A binder to this site has to cover exposed hydrophobic side chains while accommodating the acids and amides that lie among them, across a surface made of helices and an adjoining loop. The target was a response regulatory domain-containing protein from Bacteroidota, and the binder was a nanobody. All structures and effects on binding described here are a prediction model's best guesses, and none was measured.

Target sequence: MNARKKILVVDDNSIHLFLIQSILLDKNYDVTVADHPQKAVELVKQNEYHLIILDIMMPDMDGFQFLDFKNTLELNKNTPVIIVSAKTDSWSIKSAFDKGASDYITKPIENEIVVRKVRDILRKH

Starting nanobody: QVQLQESGGGLVQPGGSLRLSCAASGTDVSDLPLGWYRQAPGKERELVASIYRIGLTVYAESVEGRFTISRDNVKNTLYLQMNSLKPEDTAMYYCRDSYTDSWGQGTQVTVSS

Predicted complex (target, then binder):
Amino acid sequence: MNARKKILVVDDNSIHLFLIQSILLDKNYDVTVADHPQKAVELVKQNEYHLIILDIMMPDMDGFQFLDFKNTLELNKNTPVIIVSAKTDSWSIKSAFDKGASDYITKPIENEIVVRKVRDILRKH
Amino acid sequence: QVQLQESGGGLVQPGGSLRLSCAASGTDVSDLPLGWYRQAPGKERELVASIYRIGLTVYAESVEGRFTISRDNVKNTLYLQMNSLKPEDTAMYYCRDSYTDSWGQGTQVTVSS
Repeated sequence: MNARKKILVVDDNSIHLFLIQSILLDKNYDVTVADHPQKAVELVKQNEYHLIILDIMMPDMDGFQFLDFKNTLELNKNTPVIIVSAKTDSWSIKSAFDKGASDYITKPIENEIVVRKVRDILRKH
Repeated sequence: QVQLQESGGGLVQPGGSLRLSCAASGTDVSDLPLGWYRQAPGKERELVASIYRIGLTVYAESVEGRFTISRDNVKNTLYLQMNSLKPEDTAMYYCRDSYTDSWGQGTQVTVSS
């Protein structure tokens, strides 16, 4: 039996976590959530993921610092990251890609966009 | 407006210690997502250690247990205490504010007998 794709979702907003988790569980992914910095750090040190979905604007942990840390870990250095943000201007989106994001989801979170972007990223990898 | 200035590098023997400093101006270090990075010749810059706004620290596997990142809010300075230095720690060391993508000019650390 082939293992399901493992996805980590990092966001301090419990409503967004629940929504993304529900969308992805419905598509038969193996979903883990982290709602605070310490949990997210421990999870990526201990587990290999196929994809990380990361809210960049967390007050307790800058998402770009987390992205840089993830890239030091043999276990997850090649794991693609989709950034979730309320910022929609082209400069913010370009900056996210320049800092190593693999794709970008703007808030508000929409079912079809999440499903499509996750599927497309996982097919490439 | 954020300015970062590293100091404290030098030549040291294997097993020795150095303490790097990064003086910040233009804002408080406690408000910045700060980290130490290094670049050895012919290699890309890599994260060495970060300190998150809430005080959580993370380290690259190659330095964990030997290096300690800290900040002093009174002096507005970020530190990297480097113990048990190895030749593979030889690099230019930079502090970085990842929020504004601001870098200091760097301080050279050379570990050689």

Residues are numbered sequentially along each chain, without an antibody numbering scheme. At the start, the nanobody's CDR1 lay against target D62 and Q65, and its CDR2 reached from the target's loop at D60 and M61 to helical P37, V41 and F69. Binder Y37 in the framework and R96 in CDR3 both engaged target D68. Each mutant was made from the best design so far.

L34N put an amide side chain in CDR1, where the leucine had hydrogen bonded to target Q65 through its backbone. Following the swap, predicted binding was essentially unaltered, and the leucine stayed. The asparagine kept the backbone bond and rested against Q65, while binder P33 lost touch with target D62. A bond made by the main chain presumably survived because the two side chains are similar in size.

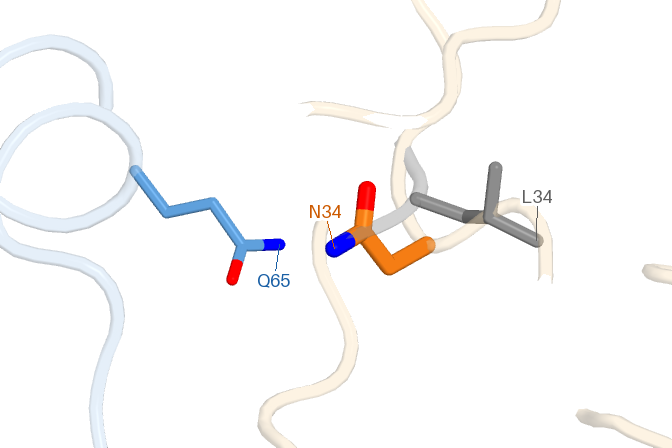
L34N beside target Q65, with the old side chain in gray, the new one in orange and the target in blue. The close-ups each come from a single predicted structure, whose polar contacts are dashed; the discussion ignores those that don't recur across predictions.

V58F enlarged a CDR2 valine that sat against target V41 and F69. In this mutant, predicted binding was greatly diminished. The model could not place the nanobody reliably, so there were no new contacts to read. The valine probably already filled the space against these helical residues, leaving too little for a phenyl ring.

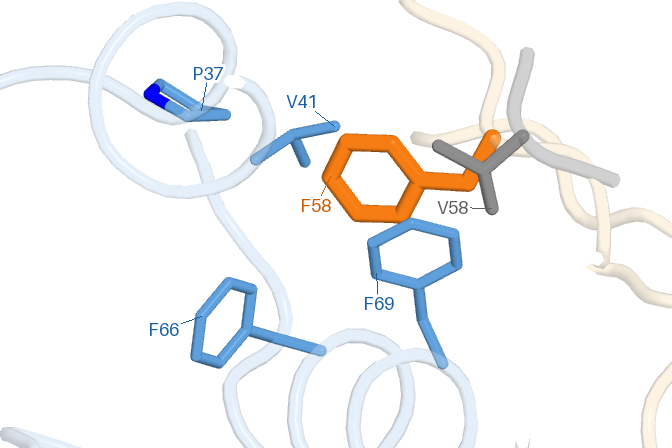
V58F with target P37, V41, F66 and F69.

P33Y replaced the CDR1 proline that touched target D62 and Q65. As a result, predicted affinity increased, and the swap was carried forward. The tyrosine kept those contacts, reached target M61 and hydrogen bonded to the backbone of target P59. Elsewhere, binder Y52 and L56 gained contact with target P37 and Q38, respectively, although binder R96 came near the like charge of target K99. The larger ring likely covered a stretch of loop that proline could not reach.

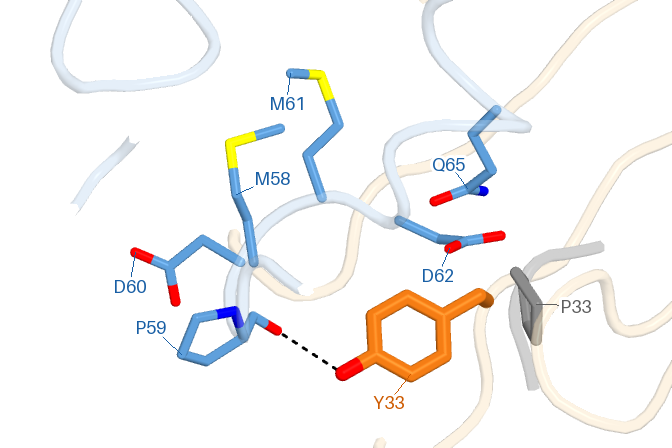
P33Y with the target loop from M58 to D62, and Q65.

Y52N shortened a CDR2 tyrosine that lay among target P37, V41, M61 and Q65. The prediction marked it as probably a much worse binder, with no trustworthy placement on the target. A small polar amide would be expected to leave this largely hydrophobic patch poorly covered.

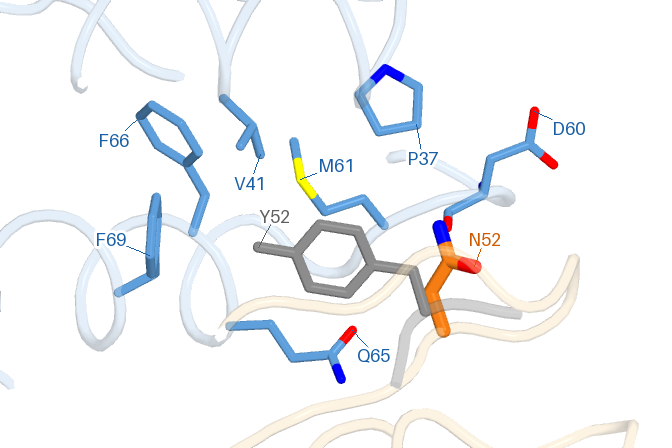
Y52N laid onto the earlier design's pose, with target residues including P37, V41, M61 and Q65.

S50R put a long cation in place of a CDR2 serine that only grazed target Q65. Following this swap, modelled binding was sharply reduced, and no dependable complex emerged. Although the acidic target D68 was nearby, there was probably too little room for arginine. A light contact did not necessarily mean free space.

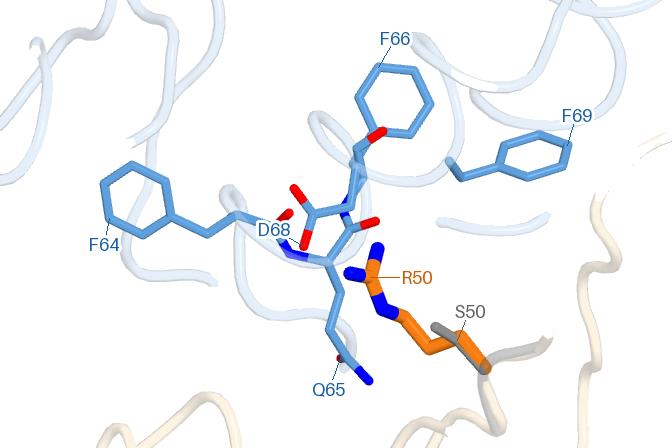
S50R laid onto the earlier design's pose, with target F64, Q65, F66, D68 and F69.

Y52I exchanged the ring that touched target P37, V41, M61 and Q65 for a branched aliphatic side chain. The mutant's computed binding was greatly diminished, and its position on the target was unresolved. Hydrophobic character alone seemed insufficient here, perhaps because isoleucine lacks the reach and flat face of a ring.

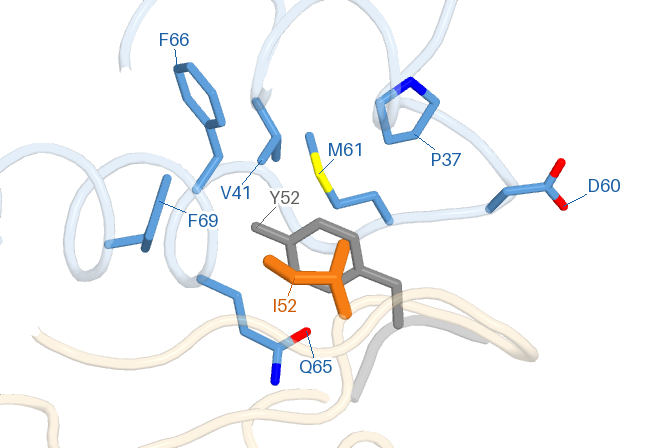
Y52I among target residues including P37, V41, M61 and Q65.

Y33F removed the hydroxyl from the CDR1 tyrosine, which had bonded to the backbone of target P59 and lain against M61, D62 and Q65. Predicted affinity held, and the tyrosine was retained. Phenylalanine lost the hydrogen bond but preserved the packing, suggesting that the ring supplied most of the benefit at this position.

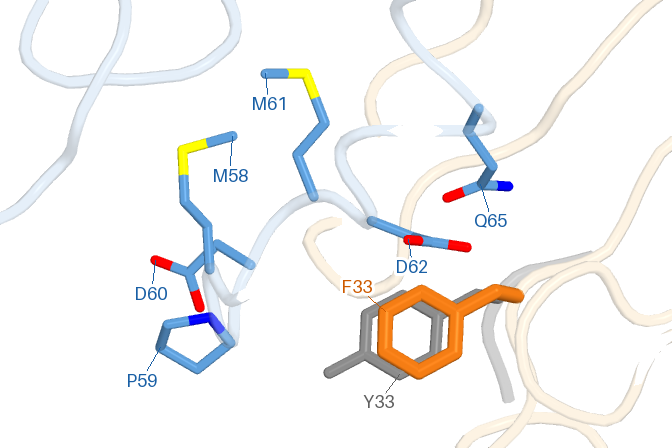
Y33F with target M58 through D62, and Q65.

S98K lengthened a CDR3 serine that hydrogen bonded to target D62, and gave it a positive charge. By the model's estimate this was probably a far worse binder, and it could not be docked with confidence. Lysine might seem a natural partner for aspartate, but its length probably did not fit where a short hydroxyl side chain had sat.

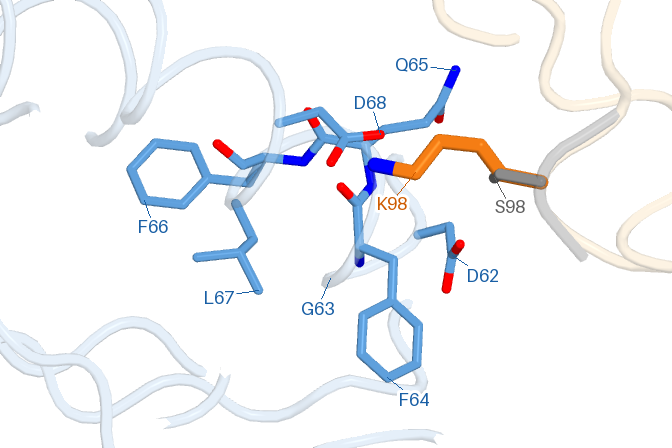
S98K laid onto the earlier design's pose, with target D62 through D68.

R53F replaced a CDR2 arginine that hydrogen bonded to the backbone of target P59. Following the swap, predicted binding was greatly reduced, and the model settled on no reliable arrangement. A rigid, nonpolar ring may have suited this loop, with its exposed backbone and acidic D60, much less well than a flexible cation.

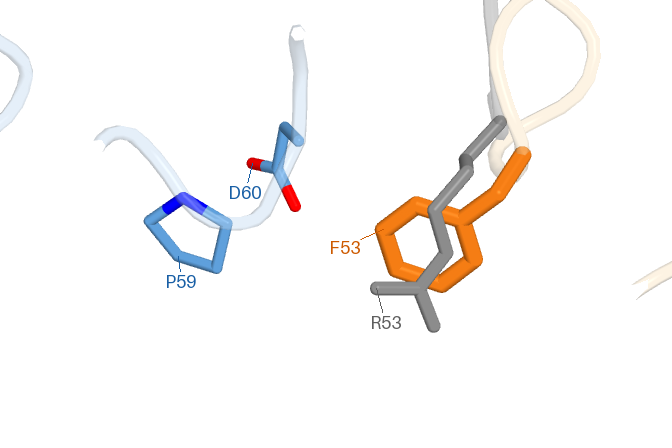
R53F beside target P59 and D60.

Y52E introduced an acid where the tyrosine had covered target P37, V41, M61 and Q65. The mutant's predicted binding was severely diminished, leaving no credible complex to inspect. Besides losing the ring, it would have had to bury a carboxylate against hydrophobic residues near target D60 and D62, which was likely costly.

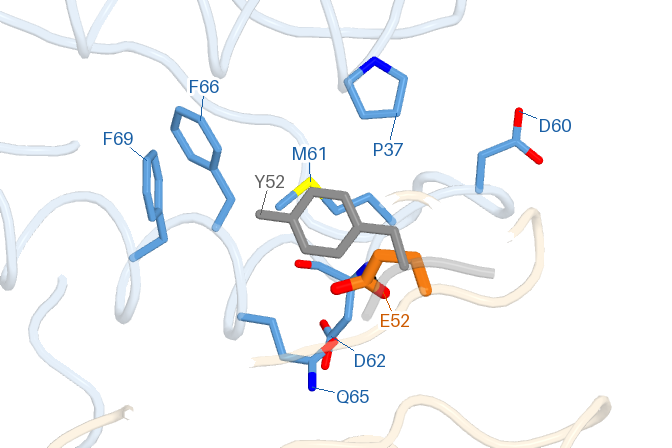
Y52E with target residues including P37, D60, M61, D62 and Q65.

S98T added a methyl group to the CDR3 serine that bonded to target D62. As a result, modelled affinity increased, and the swap joined P33Y in the best design so far. Threonine kept the hydrogen bond and also pressed against target Q65. Taken with the lysine mutant, this suggested room for a small addition that preserved the hydroxyl, though not for a long charged chain.

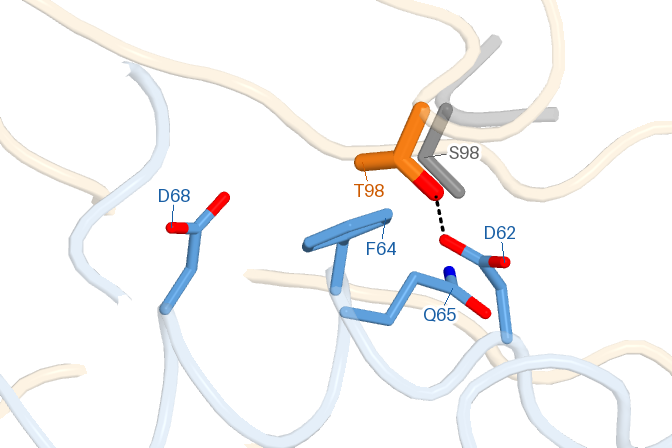
S98T with target D62, F64, Q65 and D68.

Y52F took the hydroxyl off the CDR2 ring that contacted target P37, V41, M61 and Q65. It was computed to be probably a neutral change, and the tyrosine stayed. Phenylalanine touched the same residues, although a main-chain hydrogen bond between binder R53 and target D60 was lost. Set against asparagine, isoleucine and glutamate, it pointed to the aromatic ring as the feature this position needed.

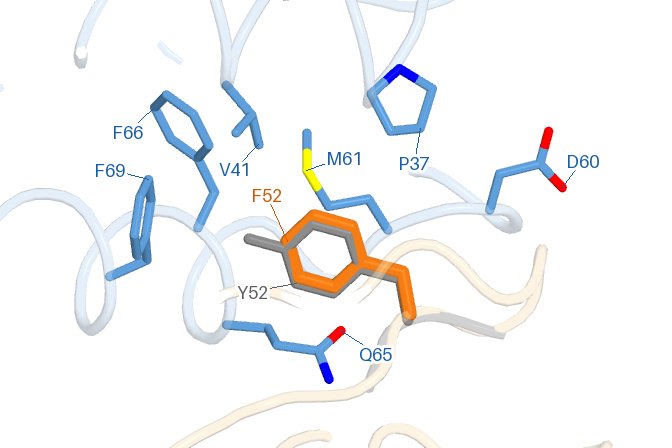
Y52F among target residues including P37, V41, M61 and Q65.

Y33N put a small amide in place of the CDR1 tyrosine, which in this design bonded to the backbone of target P59 and packed against P59, M61, D62 and Q65. Following the swap, predicted binding was greatly reduced. Asparagine hydrogen bonded to target D62 and still touched Q65, but lost P59 and M61, and the main-chain bond between binder R53 and target D60 disappeared. A new polar contact apparently could not replace the coverage given by either aromatic ring.

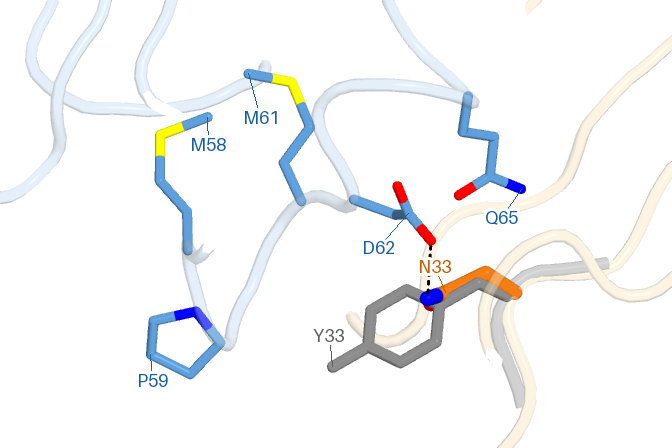
Y33N with target M58, P59, M61, D62 and Q65.

L34W placed an indole on the CDR1 residue whose backbone bonded to target Q65. This mutant's modelled binding was sharply diminished, and its placement was uncertain. Since asparagine had been tolerated, bulk was the likelier problem. Tryptophan may have disturbed the nanobody's own loop packing, though the target contacts did not establish this.

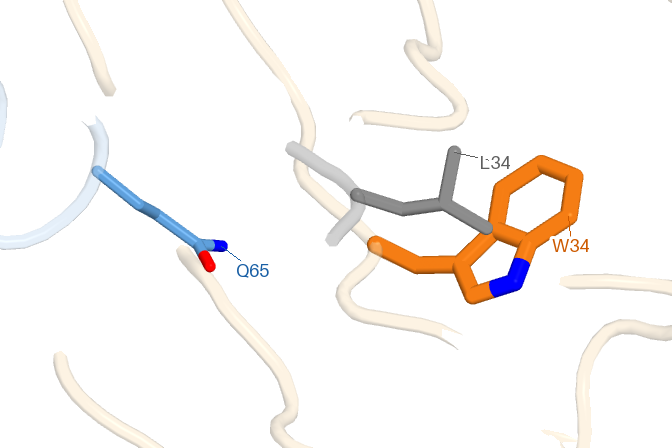
L34W beside target Q65.

Y99P replaced a CDR3 tyrosine that leaned on target M57. Predicted affinity held roughly level, and the swap was not kept. Proline touched target D62 instead, and binder Y33 gained a backbone bond to target Q65 while losing contact with M61. The hydrogen bonds from binder R53 to target P59 and from binder T98 to target D62 were also lost. The contacts did not readily explain why so much rearrangement cost so little.

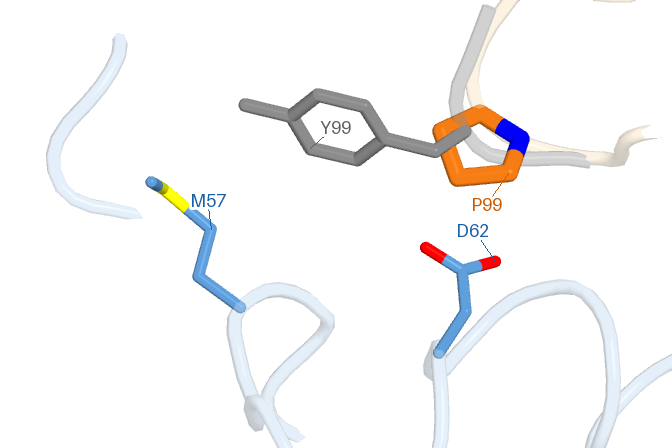
Y99P with target M57 and D62.

Y59K changed a CDR2 tyrosine that only brushed target F69 and T72. The prediction was of a probably neutral change, so the tyrosine remained. Lysine stayed in marginal contact with target F69, and the salt bridge between binder E64 and target K45 was lost. Neither the ring nor that ion pair seemed to contribute much.

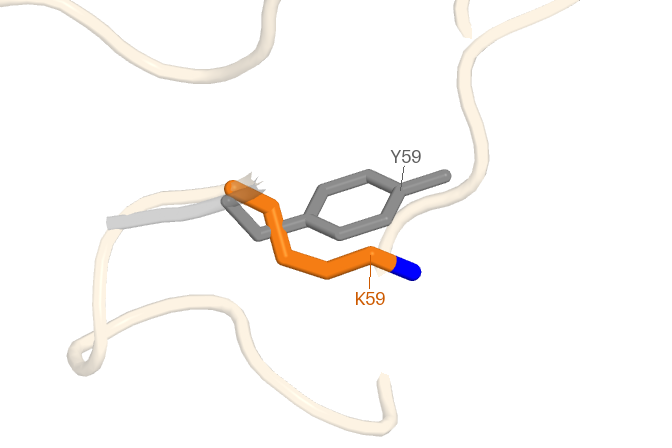
Y59K on the nanobody, with no target residue close enough to be drawn.

I54N put a polar amide in place of a CDR2 isoleucine that lay against target P37 and D60. Following the swap, predicted binding was enhanced, and the asparagine was kept. It touched only target D60, while binder Y99 gained a backbone hydrogen bond to target D62 and binder Y33 lost its packing against target P59. An amide may be a better neighbor for an exposed aspartate, or the loops may have settled differently. No new bond from the asparagine itself accounted for the gain.

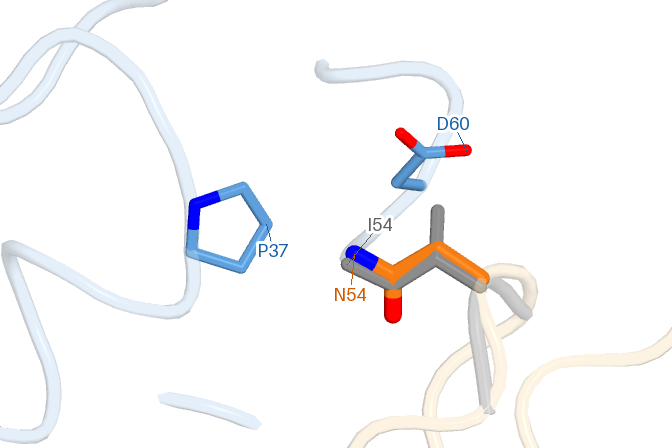
I54N with target P37 and D60.

The best design overall carried P33Y/I54N/S98T and was predicted to bind far better than the starting nanobody, with a confidently modelled interface.

Final nanobody: QVQLQESGGGLVQPGGSLRLSCAASGTDVSDLYLGWYRQAPGKERELVASIYRNGLTVYAESVEGRFTISRDNVKNTLYLQMNSLKPEDTAMYYCRDTYTDSWGQGTQVTVSS

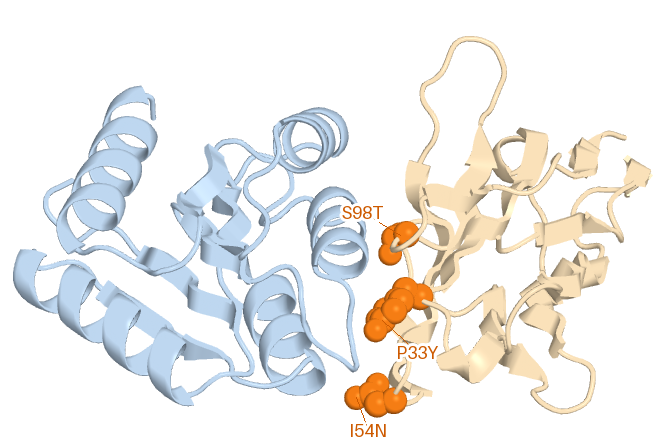
The whole final complex, with the target in pale blue, the binder in pale orange and the side chains of P33Y/I54N/S98T as orange spheres.

The predictions favored aromatic rings at binder positions 33 and 52, the first over target M61, D62 and Q65 and the second among target P37, V41, M61 and Q65. Tyrosine and phenylalanine served about equally at both. Along the target's acidic loop they favored polar binder residues: arginine at 53, asparagine at 54 and threonine at 98. The modelled interface also kept backbone bonds from binder L34 and I51 to target Q65, the pairing of binder Y37 and R96 with target D68, and binder L47 against target D68, F69 and T72, although of these only position 34 was varied.

The predictions disfavored trading either ring for the nonaromatic residues tried, and putting phenylalanine in place of binder R53. They also argued against large rings at binder positions 34 and 58, and against long cations at 50 and 98, even with target acids close by. Binder positions 59 and 99 each tolerated the swap tried. Overall, the modelled site preferred flat rings on its hydrophobic patches, polar partners along its acidic loop and compact side chains where space appeared tight.